The target is the NIF system FeS cluster assembly NifU N-terminal domain-containing protein from Candidatus Pelagibacteraceae.

Target sequence: MIDKEIIKIASNTENHGALDNHTHFSKLKNSICGDDMKIYLIVENNKITNFKYECESCIYCQASVSLLSRKAKNILIEKVKNFAQQANSYFDKNTNSFDKEWKEFDKIMTKNNISRKECLLLPINTMLDALSKKSL

Starting minibinder: NLSPAMIAVPAAFALAGRLIRESRAASGSEELSEDVYDAVEITLETIKGIVSGDPEAKRVVEEALREIRKDRNN

Every structure and outcome here was computed rather than measured, with each effect judged by comparing predicted interfaces.

## Trial 1: A26E+T43I+I50Q

In the starting binder, the first parent, T43 hydrogen-bonded to the target's S11, I50 rested against its N12, and A26 had no steady contact. The predicted call was much weaker binding, so the parent stayed. I43 reached the target's I7 and S11, but Q50 only grazed S11 through E14. Losing nonpolar packing at position 50 may have contributed.

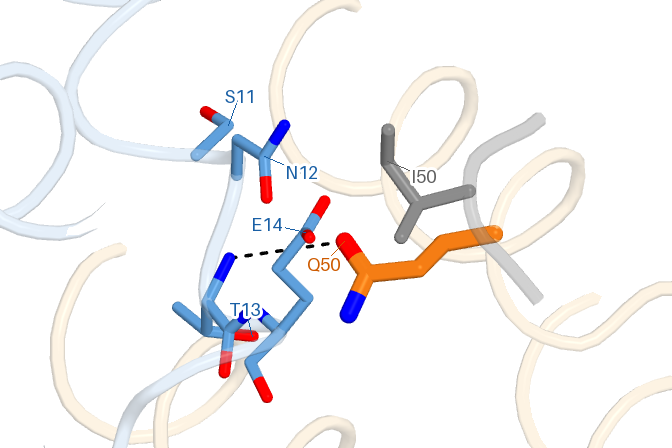
I50Q beside target S11, N12, T13 and E14, with the old side chain gray, the new one orange and target residues blue. Dashes in these pictures mark polar contacts in a single prediction; only those that persist from model to model count as bonds in the text.

## Trial 2: L32P+T43I+I50Q

The same replacements facing the target's S11 and N12 were combined with proline at the binder's L32, a loop residue without steady contact. Against the parent, predicted affinity fell sharply. The variant had no reliable placement on the target. Proline could have strained the loop, though its effect was not isolated.

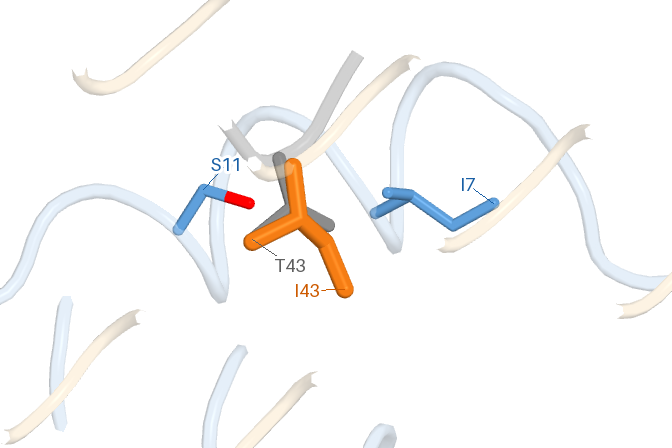
T43I beside target I7 and S11.

## Trial 3: R18K+D38V+I47N

The binder's R18 hydrogen-bonded to the backbone of target S57, while D38 brushed target K4 and I47 brushed target S11 and T13. The modelled outcome was a large loss, with no trustworthy pose. Lysine is shorter than arginine and may have missed the backbone bond, but either companion could also be responsible.

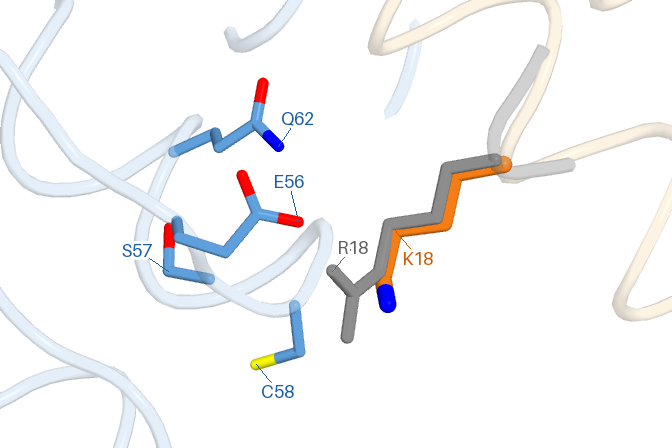
R18K with target E56, S57, C58 and Q62.

## Trial 4: A11S

A11, on the binder's first helix, sat against the target's T13 and H16. Introducing serine gave much looser predicted binding. The serine kept both contacts and even added a hydrogen bond to H16, so the contacts alone don't explain the drop. Perhaps that bond did not repay the cost of taking a hydroxyl out of water.

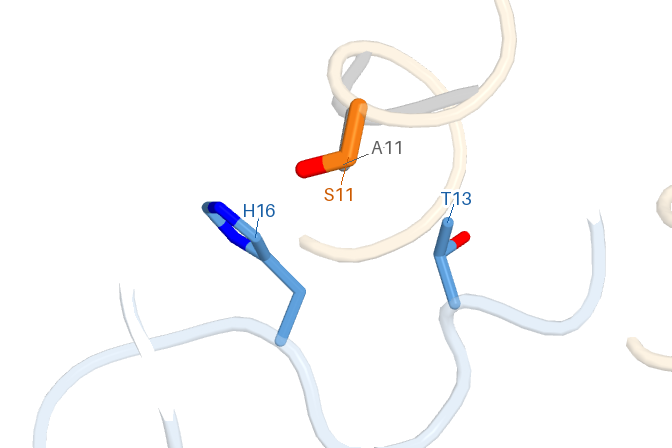
A11S next to target T13 and H16.

## Trial 5: T43I

This trial changed only T43, the second-helix residue that touched and hydrogen-bonded to the target's S11. The prediction was stronger binding, and the variant became the parent.

Isoleucine gave up the hydrogen bond but packed against both I7 and S11 of the target, and the binder's L19 gained contact with target I59. Nonpolar packing seems to be worth more here than the polar bond. The losses in trials 1 and 2 therefore probably came from the accompanying replacements.

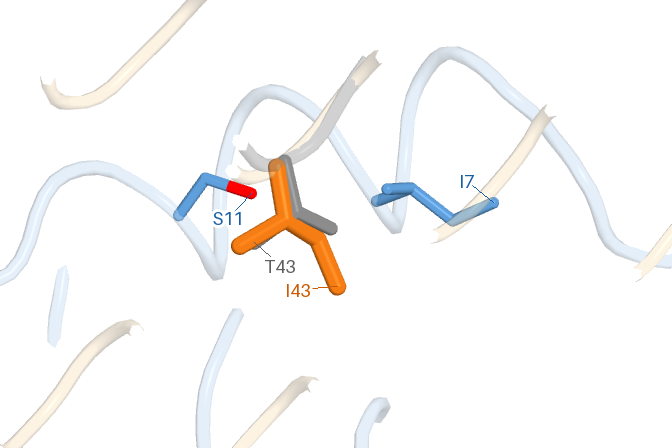
T43I with the target's I7 and S11.

## Trial 6: F13L+E63K+E67K

F13 on the binder's first helix and E63 and E67 on its third made no lasting contact with the target. Predicted affinity stayed near that of the parent, which was kept. The new side chains also remained off the interface, which may explain why they mattered little together, although the binder's L15 picked up target Q62.

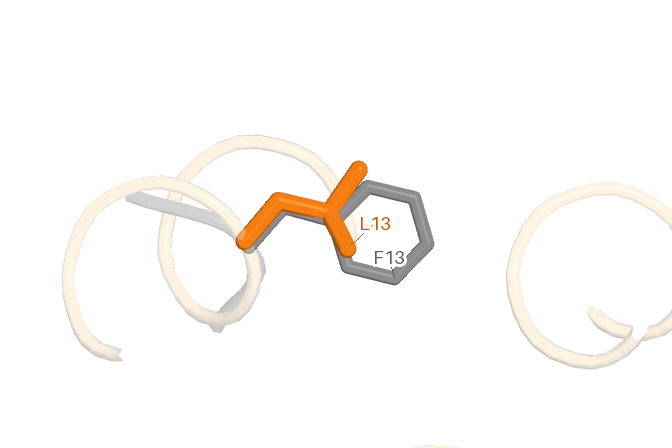
F13L, with no target residue close enough to draw.

## Trial 7: L15F+I42Y+I43Q

All three binder residues lay against the target: L15 on A10 and I59, I42 on K4, I7 and K8, and I43 on I7 and S11. The computed result was a heavy loss, and no dependable complex emerged. Two aromatic rings may have crowded the interface, while glutamine put a polar group where isoleucine had helped.

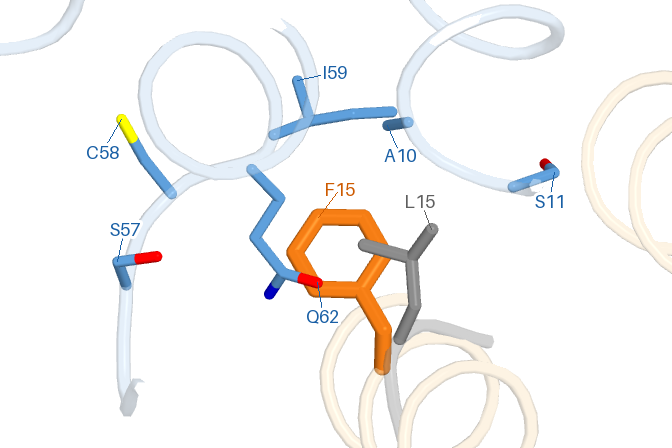
L15F laid onto the parent's pose, near target A10, S11, I59 and Q62.

## Trial 8: V61A

V61, on the binder's third helix, had no steady partner on the target. With alanine there, the binder was expected to hold much more loosely. A61 made no steady contact either, so the interface offers no explanation. A smaller side chain might have altered how the binder's own helices fit together in this parent.

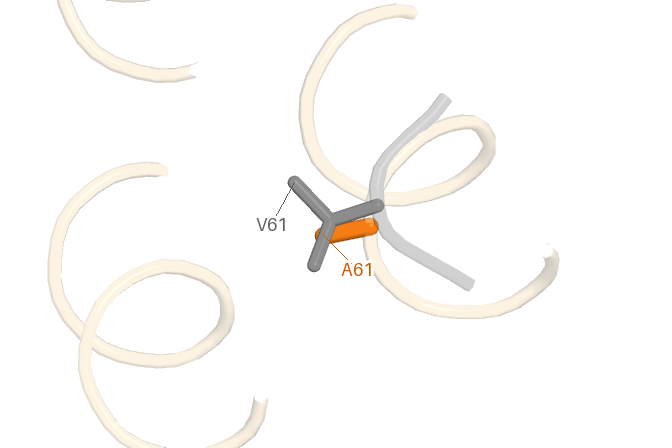
V61A, with no target residue near enough to show.

## Trial 9: I42F

The binder's I42 nestled among K4, I7 and K8 on a target helix. The predicted verdict on phenylalanine was far weaker binding, with no convincing pose. The target's isoleucine and the carbon stems of its two lysines offer a nonpolar surface, but apparently one that suits a compact branched side chain better than a broad ring.

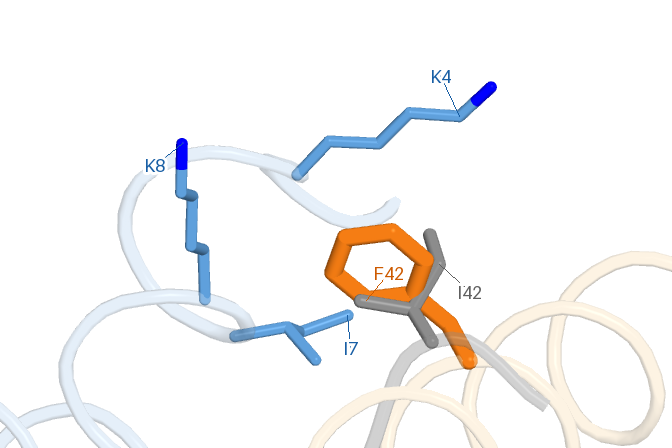
I42F among target K4, I7 and K8.

## Trial 10: I7D+A8G+I50Q

The binder's I7 grazed target H16 and G17, its A8 touched target T13 and made a backbone hydrogen bond to it, and its I50 leaned on target N12. Relative to the parent, modelled affinity dropped steeply.

G8 kept the backbone bond but lost the packing, and D7 remained peripheral. Q50 still touched N12 and added hydrogen bonds to the target backbone at S11, T13 and E14. Any benefit from those bonds was apparently outweighed, perhaps because glycine and aspartate tend to destabilize helices.

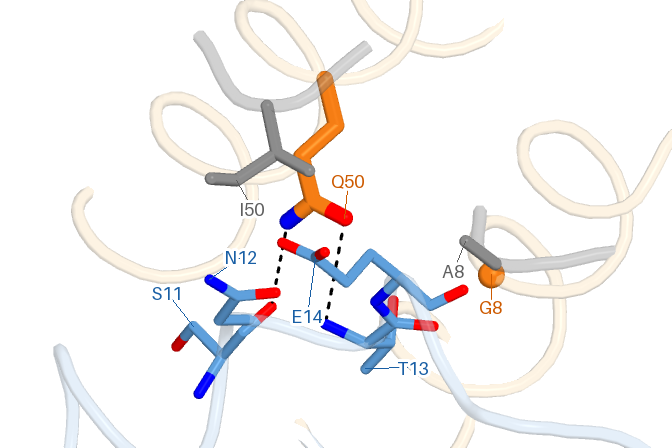
I50Q and A8G beside target S11, N12, T13 and E14.

## Trial 11: L19I+T46R+I47L

In the parent, L19 touched the target's I59, T46 lay against its S11, and I47 skimmed its S11 and T13. The predicted outcome was a large loss, leaving the binder's position uncertain. A long, charged arginine may not fit where threonine sat, though this trial could not separate it from the other two replacements.

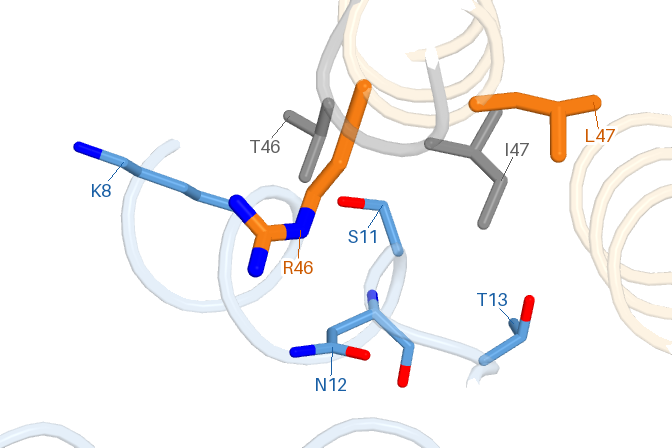
T46R and I47L near target K8, S11, N12 and T13.

## Trial 12: A11L+I43T+I50V

The binder's A11 met target T13 and H16, its I43 met target I7 and S11, and its I50 met target N12. Making these replacements loosened predicted binding greatly, and no reliable pose remained. Returning to threonine undid the helpful replacement from trial 5, and leucine may have been too large for alanine's space.

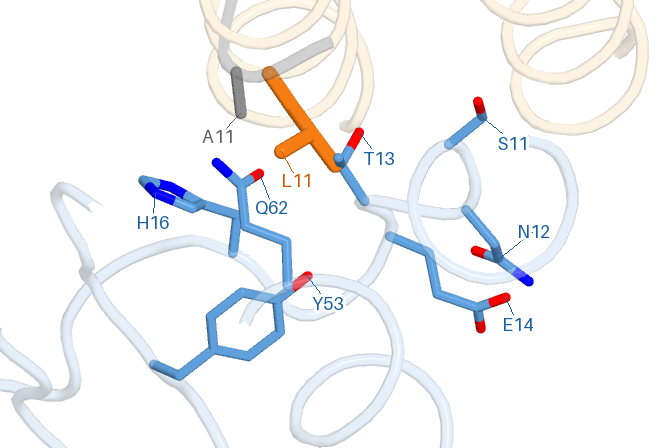
A11L laid onto the parent's pose, with target residues including T13, H16, Y53 and Q62.

## Trial 13: I42D

Aspartate replaced the binder's I42, which packed against the target's K4, I7 and K8. The computed call was much weaker binding, without a credible placement. An acid between two lysines looks attractive on paper, but this position probably depends on nonpolar contact with their stems and with target I7.

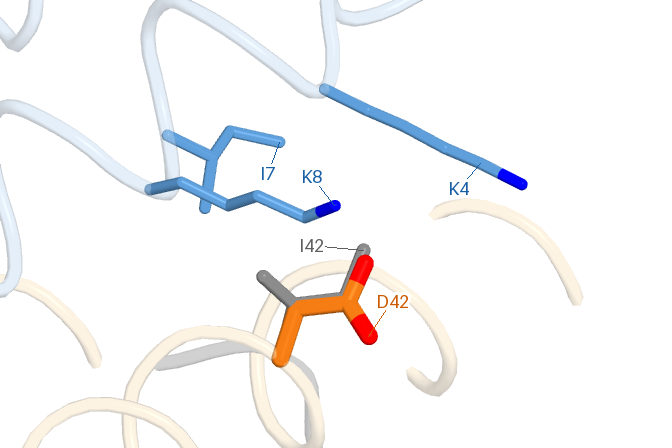
I42D laid onto the parent's pose, among target K4, I7 and K8.

## Trial 14: A5S+S23A+I47V

The binder's A5 and S23 had no steady contacts, and I47 lightly touched the target's S11 and T13. Predicted affinity ended up far below the parent's. V47 grazed only T13, the binder's L19 lost target I59, and its I7 gained target H16. The helices may have shifted, but these modest changes don't clearly account for so large a drop.

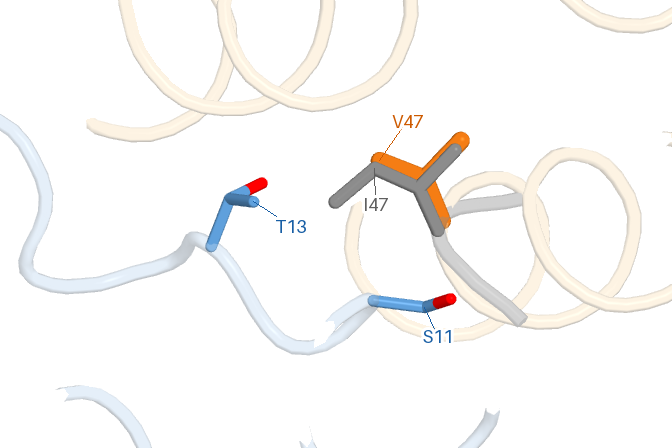
I47V near target S11 and T13.

## Trial 15: I7T+V61A+E67K

The binder's I7 brushed the target's H16 and G17, while V61 and E67 lay off the interface. The modelled outcome was a gain, and all three replacements joined T43I in the new parent.

T7 only grazed H16, A61 and K67 made no steady contact, and the binder's A8 lost its packing against target T13, so the contacts don't explain the improvement. V61A had been strongly unfavorable alone, which suggests that its effect depends on the rest of the sequence.

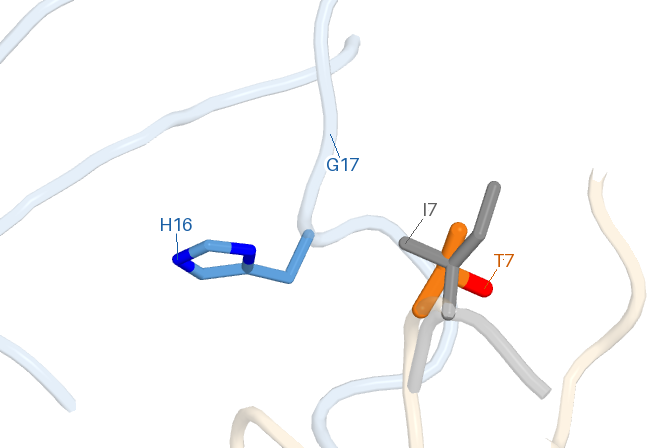
I7T beside target H16 and G17.

## Trial 16: D35E+T46V+I50V

Along the binder's second helix, D35 barely reached target I2, T46 touched target S11, and I50 touched target N12. Introducing the three replacements gave tighter predicted binding, and this variant became the parent.

E35 packed against the target's M1 and I2 and hydrogen-bonded to the I2 backbone, plausibly thanks to glutamate's extra reach. V46 kept S11 and added N12, while V50 kept N12 and added E14. Compact nonpolar side chains may sit well against this stretch of the target, but the credit belongs to the set.

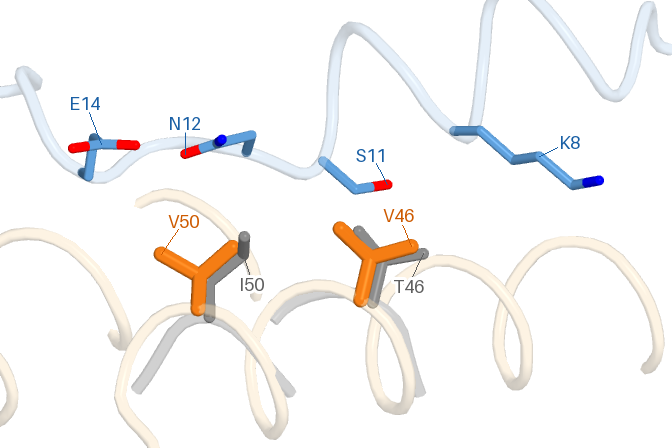
T46V and I50V with target K8, S11, N12 and E14.

## Trial 17: T7L+R18W+E35L

The parent's T7 skimmed target H16, while R18 and E35 hydrogen-bonded to the target backbone at S57 and I2, respectively. The prediction was much weaker binding, with no dependable pose. Leucine's side chain cannot make glutamate's bond, and tryptophan is a poor mimic of arginine, so both polar anchors may have been lost.

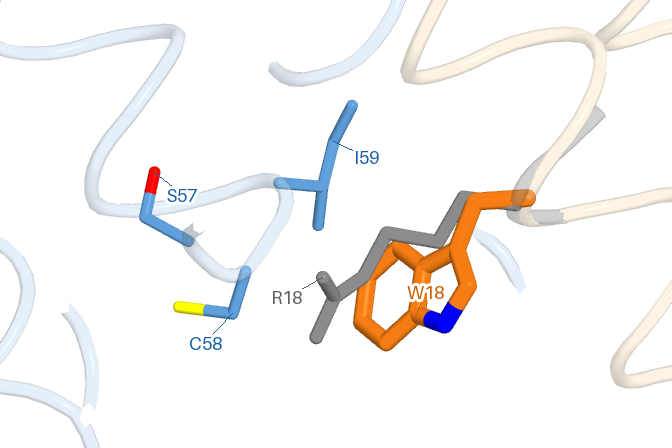
R18W laid onto the parent's pose, near target S57, C58 and I59.

## Trial 18: L15I

L15, on the binder's first helix, rested against the target's A10 and I59. Isoleucine left computed affinity about level with the parent, and was not carried forward. It kept A10 and traded I59 for Q62, suggesting that this spot tolerates a different shape of similar size and chemistry.

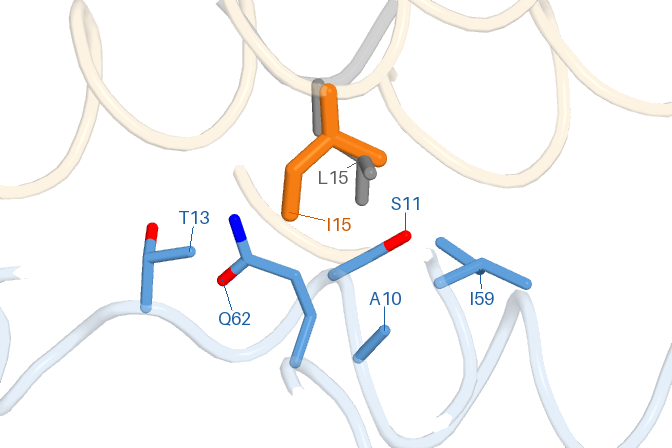
L15I with target A10, S11, T13, I59 and Q62.

## Trial 19: I42E

Glutamate took the place of the binder's I42, against the target's K4, I7 and K8. Compared with the parent, the predicted result was a large loss, and the binder could not be placed with confidence. The longer acid failed as aspartate had, supporting the idea that complementary charge cannot substitute for nonpolar fit here.

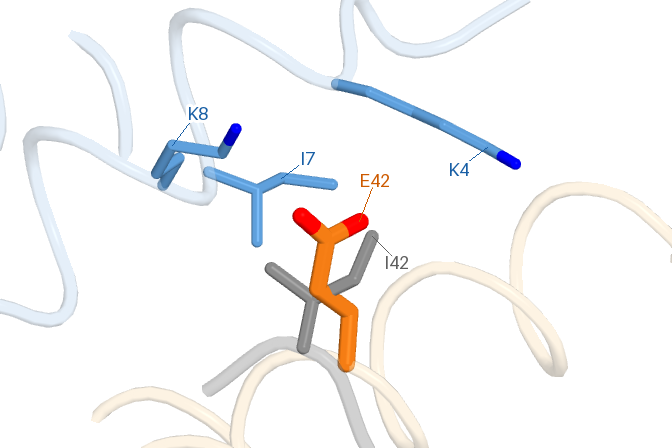
I42E among target K4, I7 and K8.

## The final design and what the target wants

The best design came from trial 16. It carried I7T+D35E+T43I+T46V+I50V+V61A+E67K and was predicted to bind far better than the start, with a confidently modelled interface.

Final sequence: NLSPAMTAVPAAFALAGRLIRESRAASGSEELSEEVYDAVEIILEVIKGVVSGDPEAKRVAEEALRKIRKDRNN

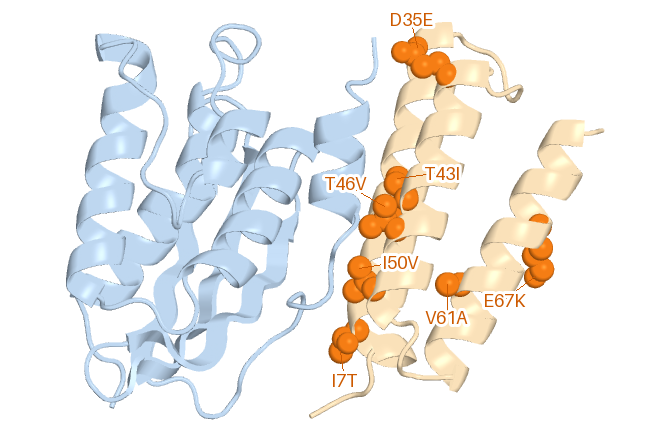
The whole final complex, with the target pale blue, the binder pale orange and side chains that differ from the start as orange spheres.

The predictions favor a strip of branched nonpolar side chains on the binder's second helix, laid along the target from K4 to E14. The clearest evidence is for isoleucine at position 42, against target K4, I7 and K8, and at 43, against target I7 and S11. Valines at 46 and 50 continue the strip, and glutamate at 35 reaches the target's I2 backbone, though those three were favored only as a group. In the final model, the binder's A39 also touched target I2, and its D38 formed a salt bridge with target K4.

On the first helix, the predictions favor alanine at 11 against target T13 and H16, and leucine or isoleucine at 15 against target A10. The binder's A8 and R18 supply hydrogen bonds to target T13 and S57 and look worth keeping, although neither was changed alone.

The clearest things to avoid are acids or an aromatic ring at binder position 42 and serine at 11. Glutamine at 50 and bulkier residues at 11, 15, 18 or 46 appeared only in losing combinations, so the case against them is less certain. An extra hydrogen bond was no guarantee of better predicted binding, and this target appears to reward close nonpolar fit in the middle of the interface, with polar anchors at its edges.